# Swapping side chains on a nanobody against a polyketide cyclase

The target is a polyketide cyclase from Streptomyces.

Target sequence: MGSVTGSISISVPFADVFAVVSDPERLPDWCTDFARASRKDGDHWTVDTPFGPVEVRSSADRGTGVVDFRVVSEHGDHRAFTRLIAVSDNESEFVFTRLFGAGEGEAEAPQLLAVIEGRLKALSSLF

Starting nanobody, numbered sequentially along the chain: EVQLVESGGRLVRTGGSLRLSCAASGYIRYVPIDGWFRQAPGKEREVVAAILISINKPWYADSVKGRFTISRDNAKNTVYLQMNSLKPEDTAVYYCARDASKVARDIDPDDMDYWGQGTQVTVSS

Structure prediction before any mutation:
Amino acid sequence: MGSVTGSISISVPFADVFAVVSDPERLPDWCTDFARASRKDGDHWTVDTPFGPVEVRSSADRGTGVVDFRVVSEHGDHRAFTRLIAVSDNESEFVFTRLFGAGEGEAEAPQLLAVIEGRLKALSSLF
Amino acid sequence: EVQLVESGGRLVRTGGSLRLSCAASGYIRYVPIDGWFRQAPGKEREVVAAILISINKPWYADSVKGRFTISRDNAKNTVYLQMNSLKPEDTAVYYCARDASKVARDIDPDDMDYWGQGTQVTVSS
């Protein structure tokens, strides 16, 4: 079991980035690799993908900058753990760690890292 | 340059099994979807199975669901299609394809960026 991690610096305040990453309705804006639409569905979010809907659960804590995600599908759960850091009043650092799921390991790391980098660039471009 | 090469297509009897392989050479920085397509004589090319890599979610056409399984061996840069309980209707040229788009798109032949040459599968009665 293992993980891959990427990070990005964004020259905007913590609050601006947190408003996006803590809101799963905004997933299509930056997790464009799978999320086409996102709607609240009781205590979770239903996210439309080209391969059908998936359930996404998220928790966020502004005090720590932690935002956790779990993507649930018939083929197992994929978990991501993120941390937003206020570097200064107008500079934030966002760290994104994706755990390997069933059947994933070091051979999958380069592709999954490329996915993370794409998400981080898309997030940065929103500002 | 990315090249995809299918192998494993042959003649099999109804009810038989066959595994297709798609070996890739070269490097694609961003590959959200790997897929298998097929084209029977006189028919349009159709998606058979695909996988959305970022969330490891497979998709199967209704006509093959429960009989076919897509899988990957990333150490070998290879995608497989395991085909069981084959029927004459499965007779086609099978192609592997990859979508290198930055965004998730529908599983559509017109949206795939890279294609293999195809491998013939023939299922006899």
């Amino acid at each position: 079991m293992g993980s891959v991690t990427g990070s990005i610096s964004i020259s905007v305040p913590f609050a601006d980035v947190f408003a996006v990453v803590s809101d799963p309705e905004r997933l299509p804006d930056w997790c464009t690799d799978f999320a086409r639409a996102s709607r609240k569905d009781g205590d979770h979010w239903t996210v439309d993908t080209p391969f059908g809907p998936v359930e996404v659960r998220s928790s966020a804590d502004r005090g720590t900058g932690v935002v956790d995600f779990r993507v649930v599908s018939e083929h197992g759960d994929h978990r991501a753990f993120t941390r937003l850091i206020a570097v200064s009043d107008n500079e934030s650092e966002f760290v994104f760690t994706r755990l390997f799921g069933a059947g994933e390991g070091e051979a999958e790391a380069p592709q999954l890292l490329a996915v993370i980098e794409g998400r981080l660039k898309a997030l940065s471009s929103l500002f | 340059e990315v090249q995809l090469v299918e192998s494993g297509g042959r003649l099999v009897r109804t009810g038989g099994s066959l595994r297709l392989s798609c070996a890739a050479s070269g490097y694609i920085r961003y590959v959200p979807i790997d897929g298998w397509f097929r084209q029977a004589p006189g028919k349009e090319r159709e998606v058979v199975a695909a996988i959305l890599i970022s969330i490891n979610k497979p998709w199967y056409a209704d006509s093959v669901k429960g009989r076919f399984t897509i899988s990957r061996d990333n150490a070998k840069n290879t995608v497989y299609l395991q085909m069981n309980s084959l029927k004459p209707e499965d007779t086609a040229v099978y192609y592997c394809a990859r979508d290198a788009s930055k965004v998730a798109r529908d599983i559509d032949p017109d949206d795939m960026d890279y294609w293999g040459q195809g491998t013939q599968v023939t299922v006899s009665s």

All structures and outcomes here are model predictions, so experiments might show different effects on binding.

## 1. I55Y+R105M

Problem: With the starting nanobody as the parent sequence, what does I55Y+R105M do?

Solution: The mutant scores far below the parent. In CDR2, I55 rests against target F34 and makes a backbone hydrogen bond with target H78, while R105 in CDR3 only grazes target P50. The mutant cannot be placed reliably, so crowding by tyrosine is only a guess.

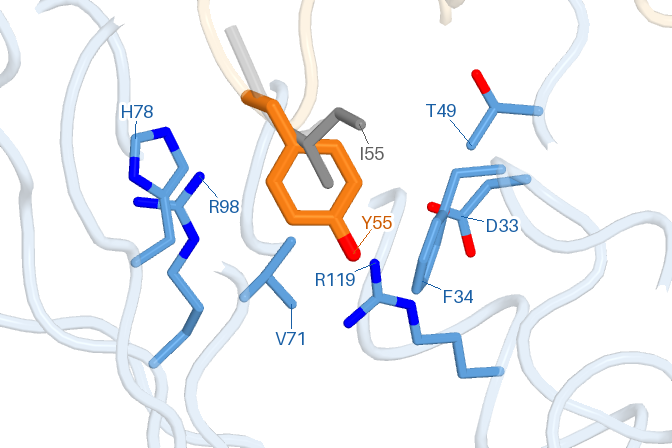
I55Y is laid onto the parent's pose near target F34, V71 and H78, with the old side chain gray, the new one orange and target residues blue. Dashes in these pictures mark polar contacts in a single prediction; the text counts only contacts that most of the models share.

## 2. L52I+I55L+I107L

Problem: Does exchanging leucine and isoleucine in CDR2 and CDR3 matter?

Solution: L52I+I55L+I107L scores about level with the parent sequence, which stays. I52 keeps target F51 but loses F34, L55 touches target F34 and V71, and L107 still meets target F51. These aromatic rings seem to accept similarly sized aliphatic partners.

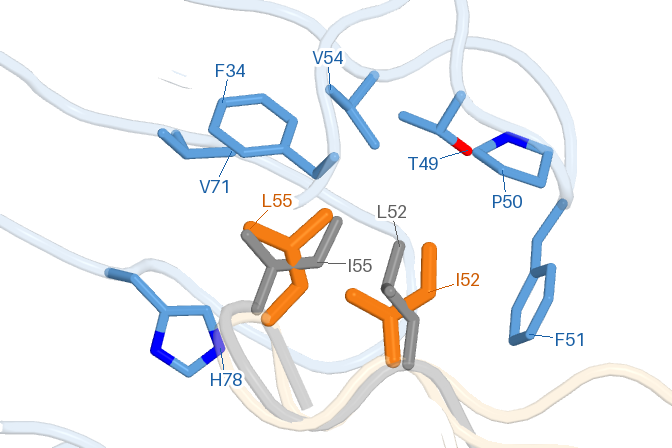
I55L and L52I are shown with target F34, F51 and V71.

## 3. K57L+K102R

Problem: What follows when two lysines are replaced in K57L+K102R?

Solution: This mutant scores above the parent sequence and replaces it. In CDR2, L57 gives up target V54 but stays against F51. In CDR3, R102 keeps the backbone hydrogen bond to target T32. Leucine plausibly suits the nonpolar patch better than a charged lysine, though neither swap is tested alone.

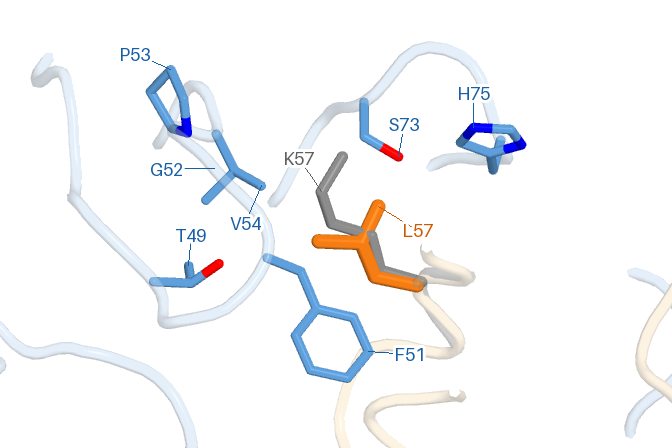
K57L is shown with target F51, V54 and H75.

## 4. I53S+S54T+I55A

Problem: How does CDR2 take three consecutive swaps, I53S+S54T+I55A?

Solution: The result falls far below the parent. S53 only brushes target Q111, where isoleucine packed, and T54 loses serine's hydrogen bond to target D33. A55 keeps target F34 but no longer reaches V71, which I55 touches in the current parent. Binder L52 and A104 also lose target F34, so thinner hydrophobic packing is a likely cost.

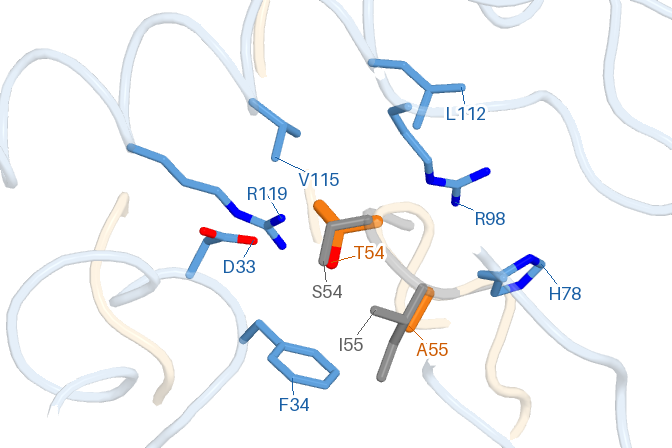
S54T and I55A appear with target D33, F34, H78 and V115.

## 5. I33L+I55S+D106Y

Problem: What comes of I33L+I55S+D106Y, one swap in each CDR?

Solution: It scores far below the parent. L33 still meets target F51, but S55 loses target F34 and V71, retaining only its backbone bond to H78. Y106 trades a salt bridge with target R36 for a hydrogen bond and packing. Either the lost nonpolar contact or the lost charge pair could be responsible.

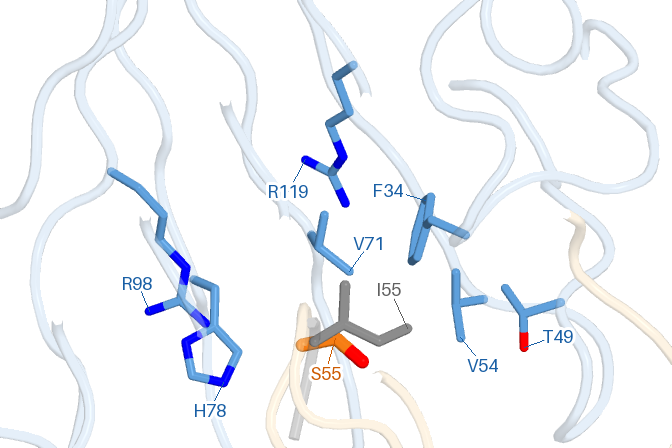
I55S is shown with target F34, V71 and H78.

## 6. N56T+R102L

Problem: Where does N56T+R102L land?

Solution: It roughly ties with the parent sequence and is not kept. T56 in CDR2 turns a glancing contact with target H78 into a hydrogen bond, while L102 loses the backbone bond to target T32. The gain and loss may cancel.

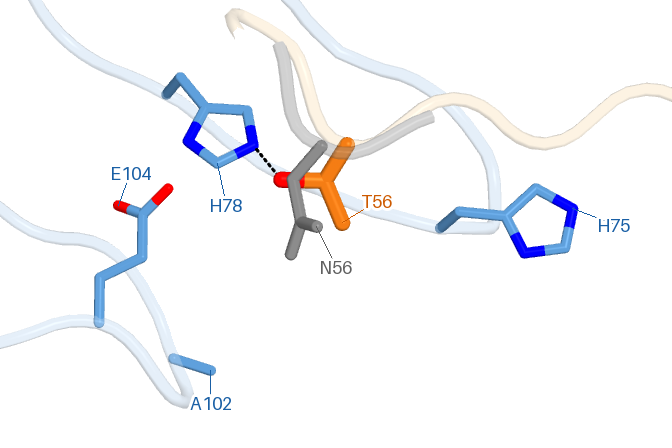
N56T appears with target H75, H78 and E104.

## 7. R29V+L52M+S54W

Problem: R29V+L52M+S54W removes a CDR1 charge and adds bulk to CDR2. What happens?

Solution: The score hardly moves, and the parent stays. V29 gives up the salt bridge to target E117, and M52 keeps target F51 but loses F34. W54 loses the hydrogen bond to target D33 but spreads across F96, R98, L112, V115, I116 and R119. There appears to be room for a large ring here, and its packing may offset the losses.

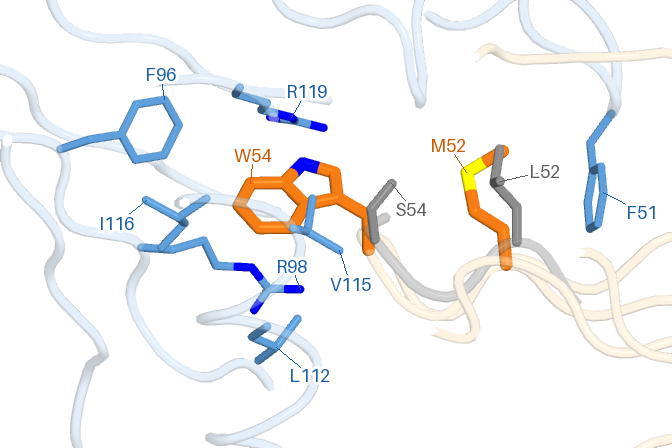
S54W and L52M are shown with target F51, F96, L112, V115 and I116.

## 8. L52Y+W59Q

Problem: What if CDR2 gains one aromatic ring and sheds another through L52Y+W59Q?

Solution: The mutant ends up far below the parent. Like leucine, Y52 touches target F34 and F51, and it adds hydrogen bonds to D33 and F34. Q59 still meets target F51. However, binder S54 loses its bond to target D33, and framework R72 loses its bond to target Q111. Tyrosine may shift the fit, and glutamine may partner a phenyl ring less well than tryptophan.

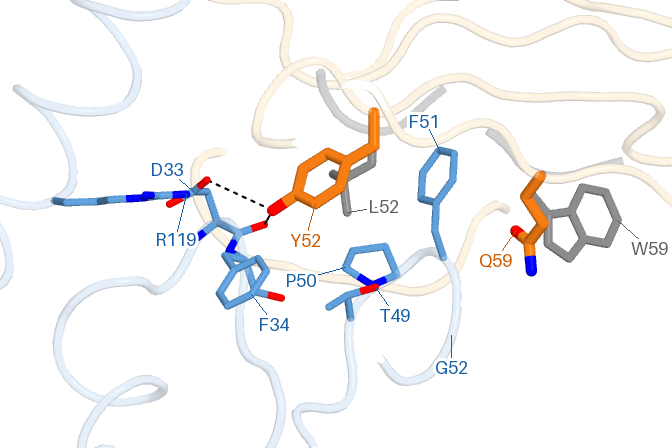
L52Y and W59Q appear with target D33, F34 and F51.

## 9. I33L+S54R+A104G

Problem: How does I33L+S54R+A104G fare?

Solution: It scores far below the parent. Beforehand, I33 touches target F51, S54 bonds to target D33 and R98, and A104 in CDR3 lies against target F34 and P50. No dependable arrangement emerges for the mutant, so contacts cannot explain the drop. Arginine might be repelled by target R98, and glycine might loosen CDR3.

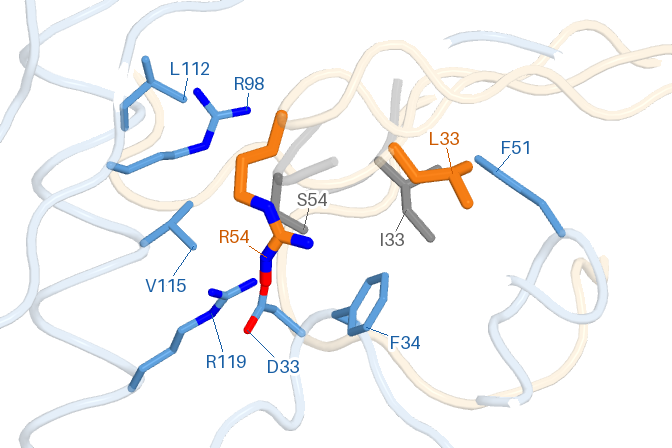
S54R and I33L are shown with target D33, F51, R98 and R119.

## 10. D106Y+I107W

Problem: What do two aromatic residues in CDR3, D106Y+I107W, bring?

Solution: Together they score below the parent. Y106 leans on target P50 in place of the salt bridge with R36, while W107 meets target F51 as isoleucine did. The missing charge pair is a plausible cause, though tryptophan's bulk may contribute.

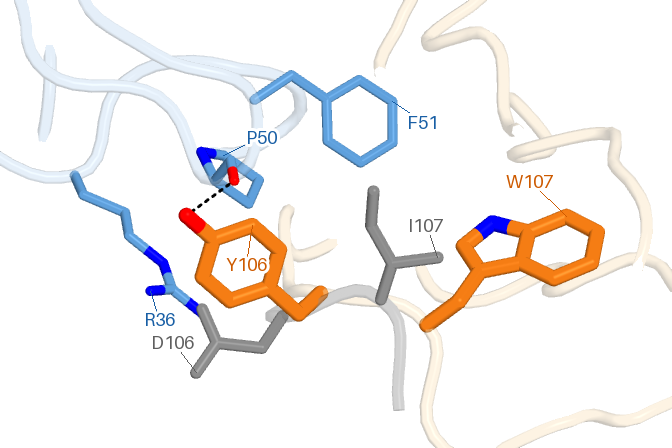
D106Y and I107W appear with target R36, P50 and F51.

## 11. L52R+V103Q

Problem: L52R+V103Q makes two nonpolar positions polar. How does it compare?

Solution: It lands far below the parent. Q103 in CDR3 only skims target T32, as valine did. R52 keeps target F34 and F51, adding P50 and a hydrogen bond to the D33 backbone, while binder R72 loses target Q111. Placing a charge between two phenyl rings probably costs more than the new bond repays.

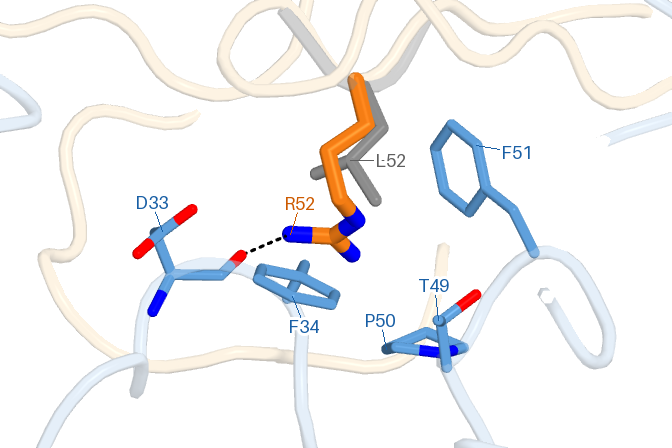
L52R is shown with target D33, F34, P50 and F51.

## 12. D34L+I107P+D111N

Problem: What is the effect of D34L+I107P+D111N, which removes two acids and adds a proline?

Solution: The mutant scores above the parent sequence, and all three swaps carry forward. P107 touches target F51 as isoleucine did. Binder positions 34 in CDR1 and 111 in CDR3 have no lasting target contact before or after, so contacts leave the gain unexplained. A stiffer loop or reduced negative charge might help.

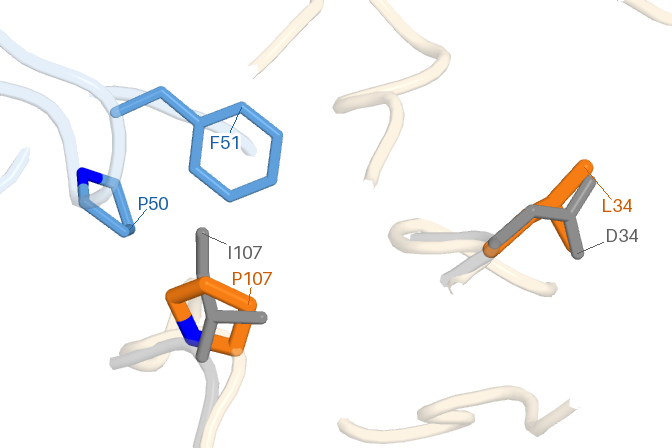
I107P and D34L are shown with target P50 and F51.

## 13. Y30W+L52E

Problem: How does Y30W+L52E compare with the new parent?

Solution: It scores below it. In CDR1, W30 keeps tyrosine's contacts with target A114 and V115 and adds D33 and G118. E52 loses target F34 and brings a negative charge near target D33, which also loses its bond to binder S54. Repulsion may outweigh the wider packing.

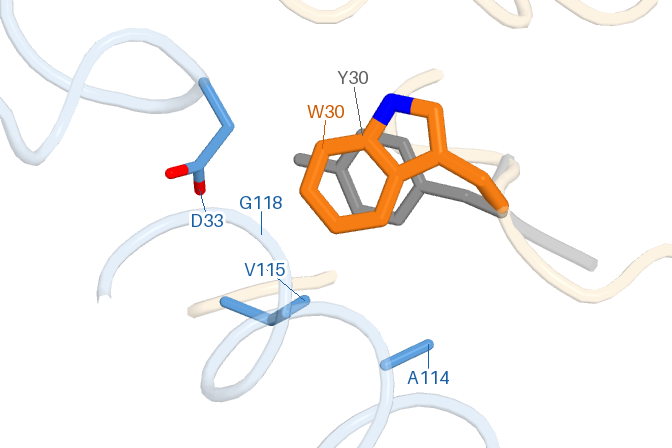
Y30W appears with target D33, A114, V115 and G118.

## 14. L52K+P107Y

Problem: What about lysine in CDR2 with tyrosine in CDR3?

Solution: L52K+P107Y scores far below the parent. L52 and P107 both rest on target F51 beforehand, but the mutant's placement is too uncertain to read contacts from. The drop fits a dislike of charge at position 52, although losing proline may also matter.

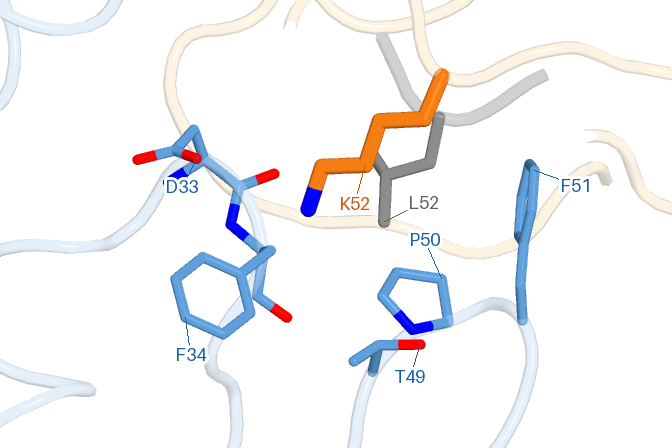
L52K is laid onto the parent's pose near target D33, F34 and F51.

## 15. L52Y+L57K

Problem: L52Y+L57K revisits tyrosine and restores an original lysine. What results?

Solution: The score drops far below the parent's. Y52 keeps both target phenylalanines and bonds to the backbone of target D33 and F34, while K57 touches target F51 and adds H75. Binder S54 again loses its bond to target D33. Seeing this in both L52Y mutants suggests that the ring disturbs its neighbors.

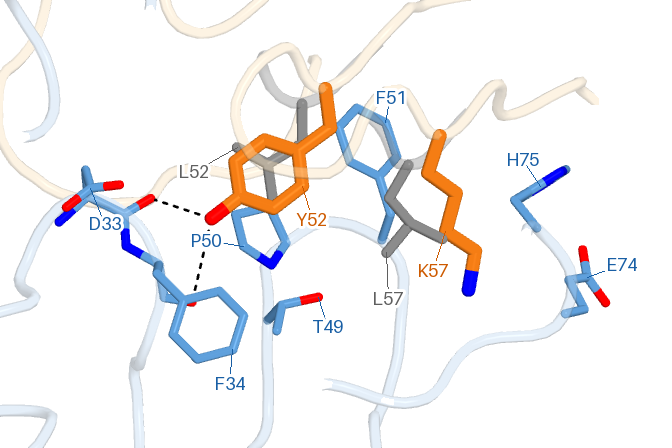
L52Y and L57K appear with target D33, F34, F51 and H75.

## 16. Y30D+L57S+V103I

Problem: Where does Y30D+L57S+V103I stand?

Solution: It comes in below the parent. D30 gives up packing against target A114 and V115, and S57 scarcely reaches target F51. I103, like valine, only grazes target T32. Short polar side chains probably leave these two nonpolar patches poorly covered.

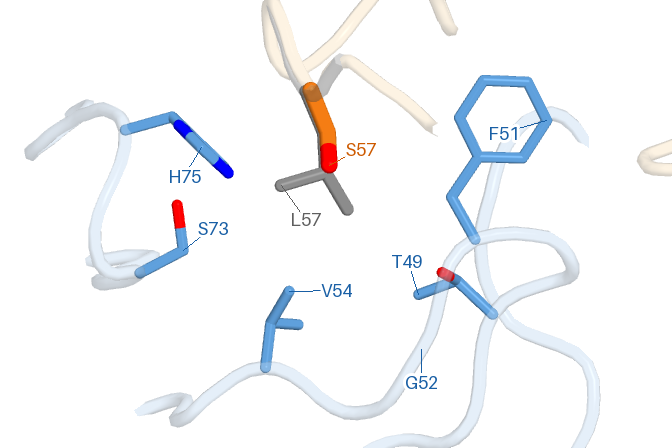
L57S is shown with target F51, V54 and H75.

## 17. R29K+P32N

Problem: What do two CDR1 swaps, R29K+P32N, do?

Solution: The mutant scores above the parent sequence and takes its place. K29 loses the salt bridge to target E117. Where proline had no stable contact, N32 touches target D33 and hydrogen bonds to its backbone. Binder R102 gains bonds to the backbone of target D33 and A114, and framework N74 gains one to target Q111. This network plausibly outweighs the lost bridge.

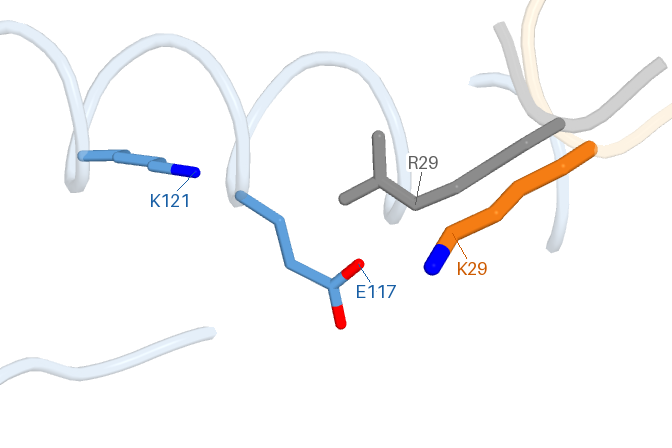
R29K is shown with target E117 and K121.

## The final design

The best design carries R29K+P32N+D34L+K57L+K102R+I107P+D111N. It scores far above the starting nanobody, and its interface is predicted with confidence.

Final sequence: EVQLVESGGRLVRTGGSLRLSCAASGYIKYVNILGWFRQAPGKEREVVAAILISINLPWYADSVKGRFTISRDNAKNTVYLQMNSLKPEDTAVYYCARDASRVARDPDPDNMDYWGQGTQVTVSS

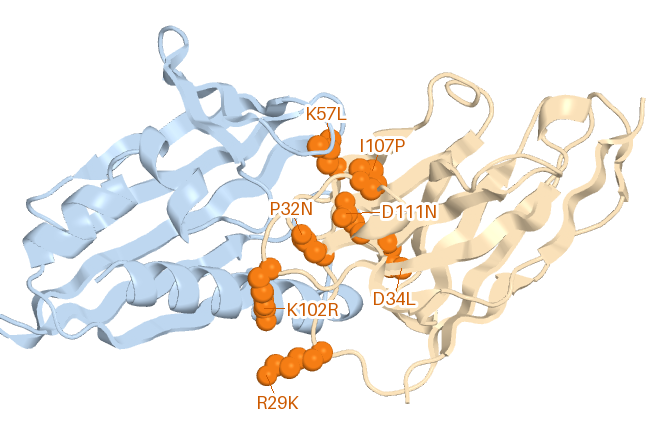
The whole final complex shows the target in pale blue and the binder in pale orange, with side chains that differ from the start as orange spheres.

## What this target wants

Every mutant combines swaps, so preferences at single positions are inferences. Above all, the predictions favor nonpolar cover for target F34 and F51, supplied by binder I33, A50, L52, I55, L57, W59, A104 and P107. Medium-sized nonpolar side chains suit positions 52 and 55, leucine suits 57, and proline, isoleucine or leucine suits 107.

Around that core, the predictions favor binder Y30 against target A114 and V115, I53 against target Q111, and an acidic D106 facing target R36. Binder N32, S54, R102 and A104 hydrogen bond to the target loop at T32 and D33, while framework R72 and N74 bond to target Q111. The salt bridge from binder position 29 appears dispensable, and position 54 can accommodate tryptophan.

The predictions argue against a charge or tyrosine at binder position 52, tiny side chains or tyrosine at 55, short polar residues at 30 and 57, and large rings at 106 and 107. Extra hydrogen bonds seem worthwhile only when the nonpolar core stays intact.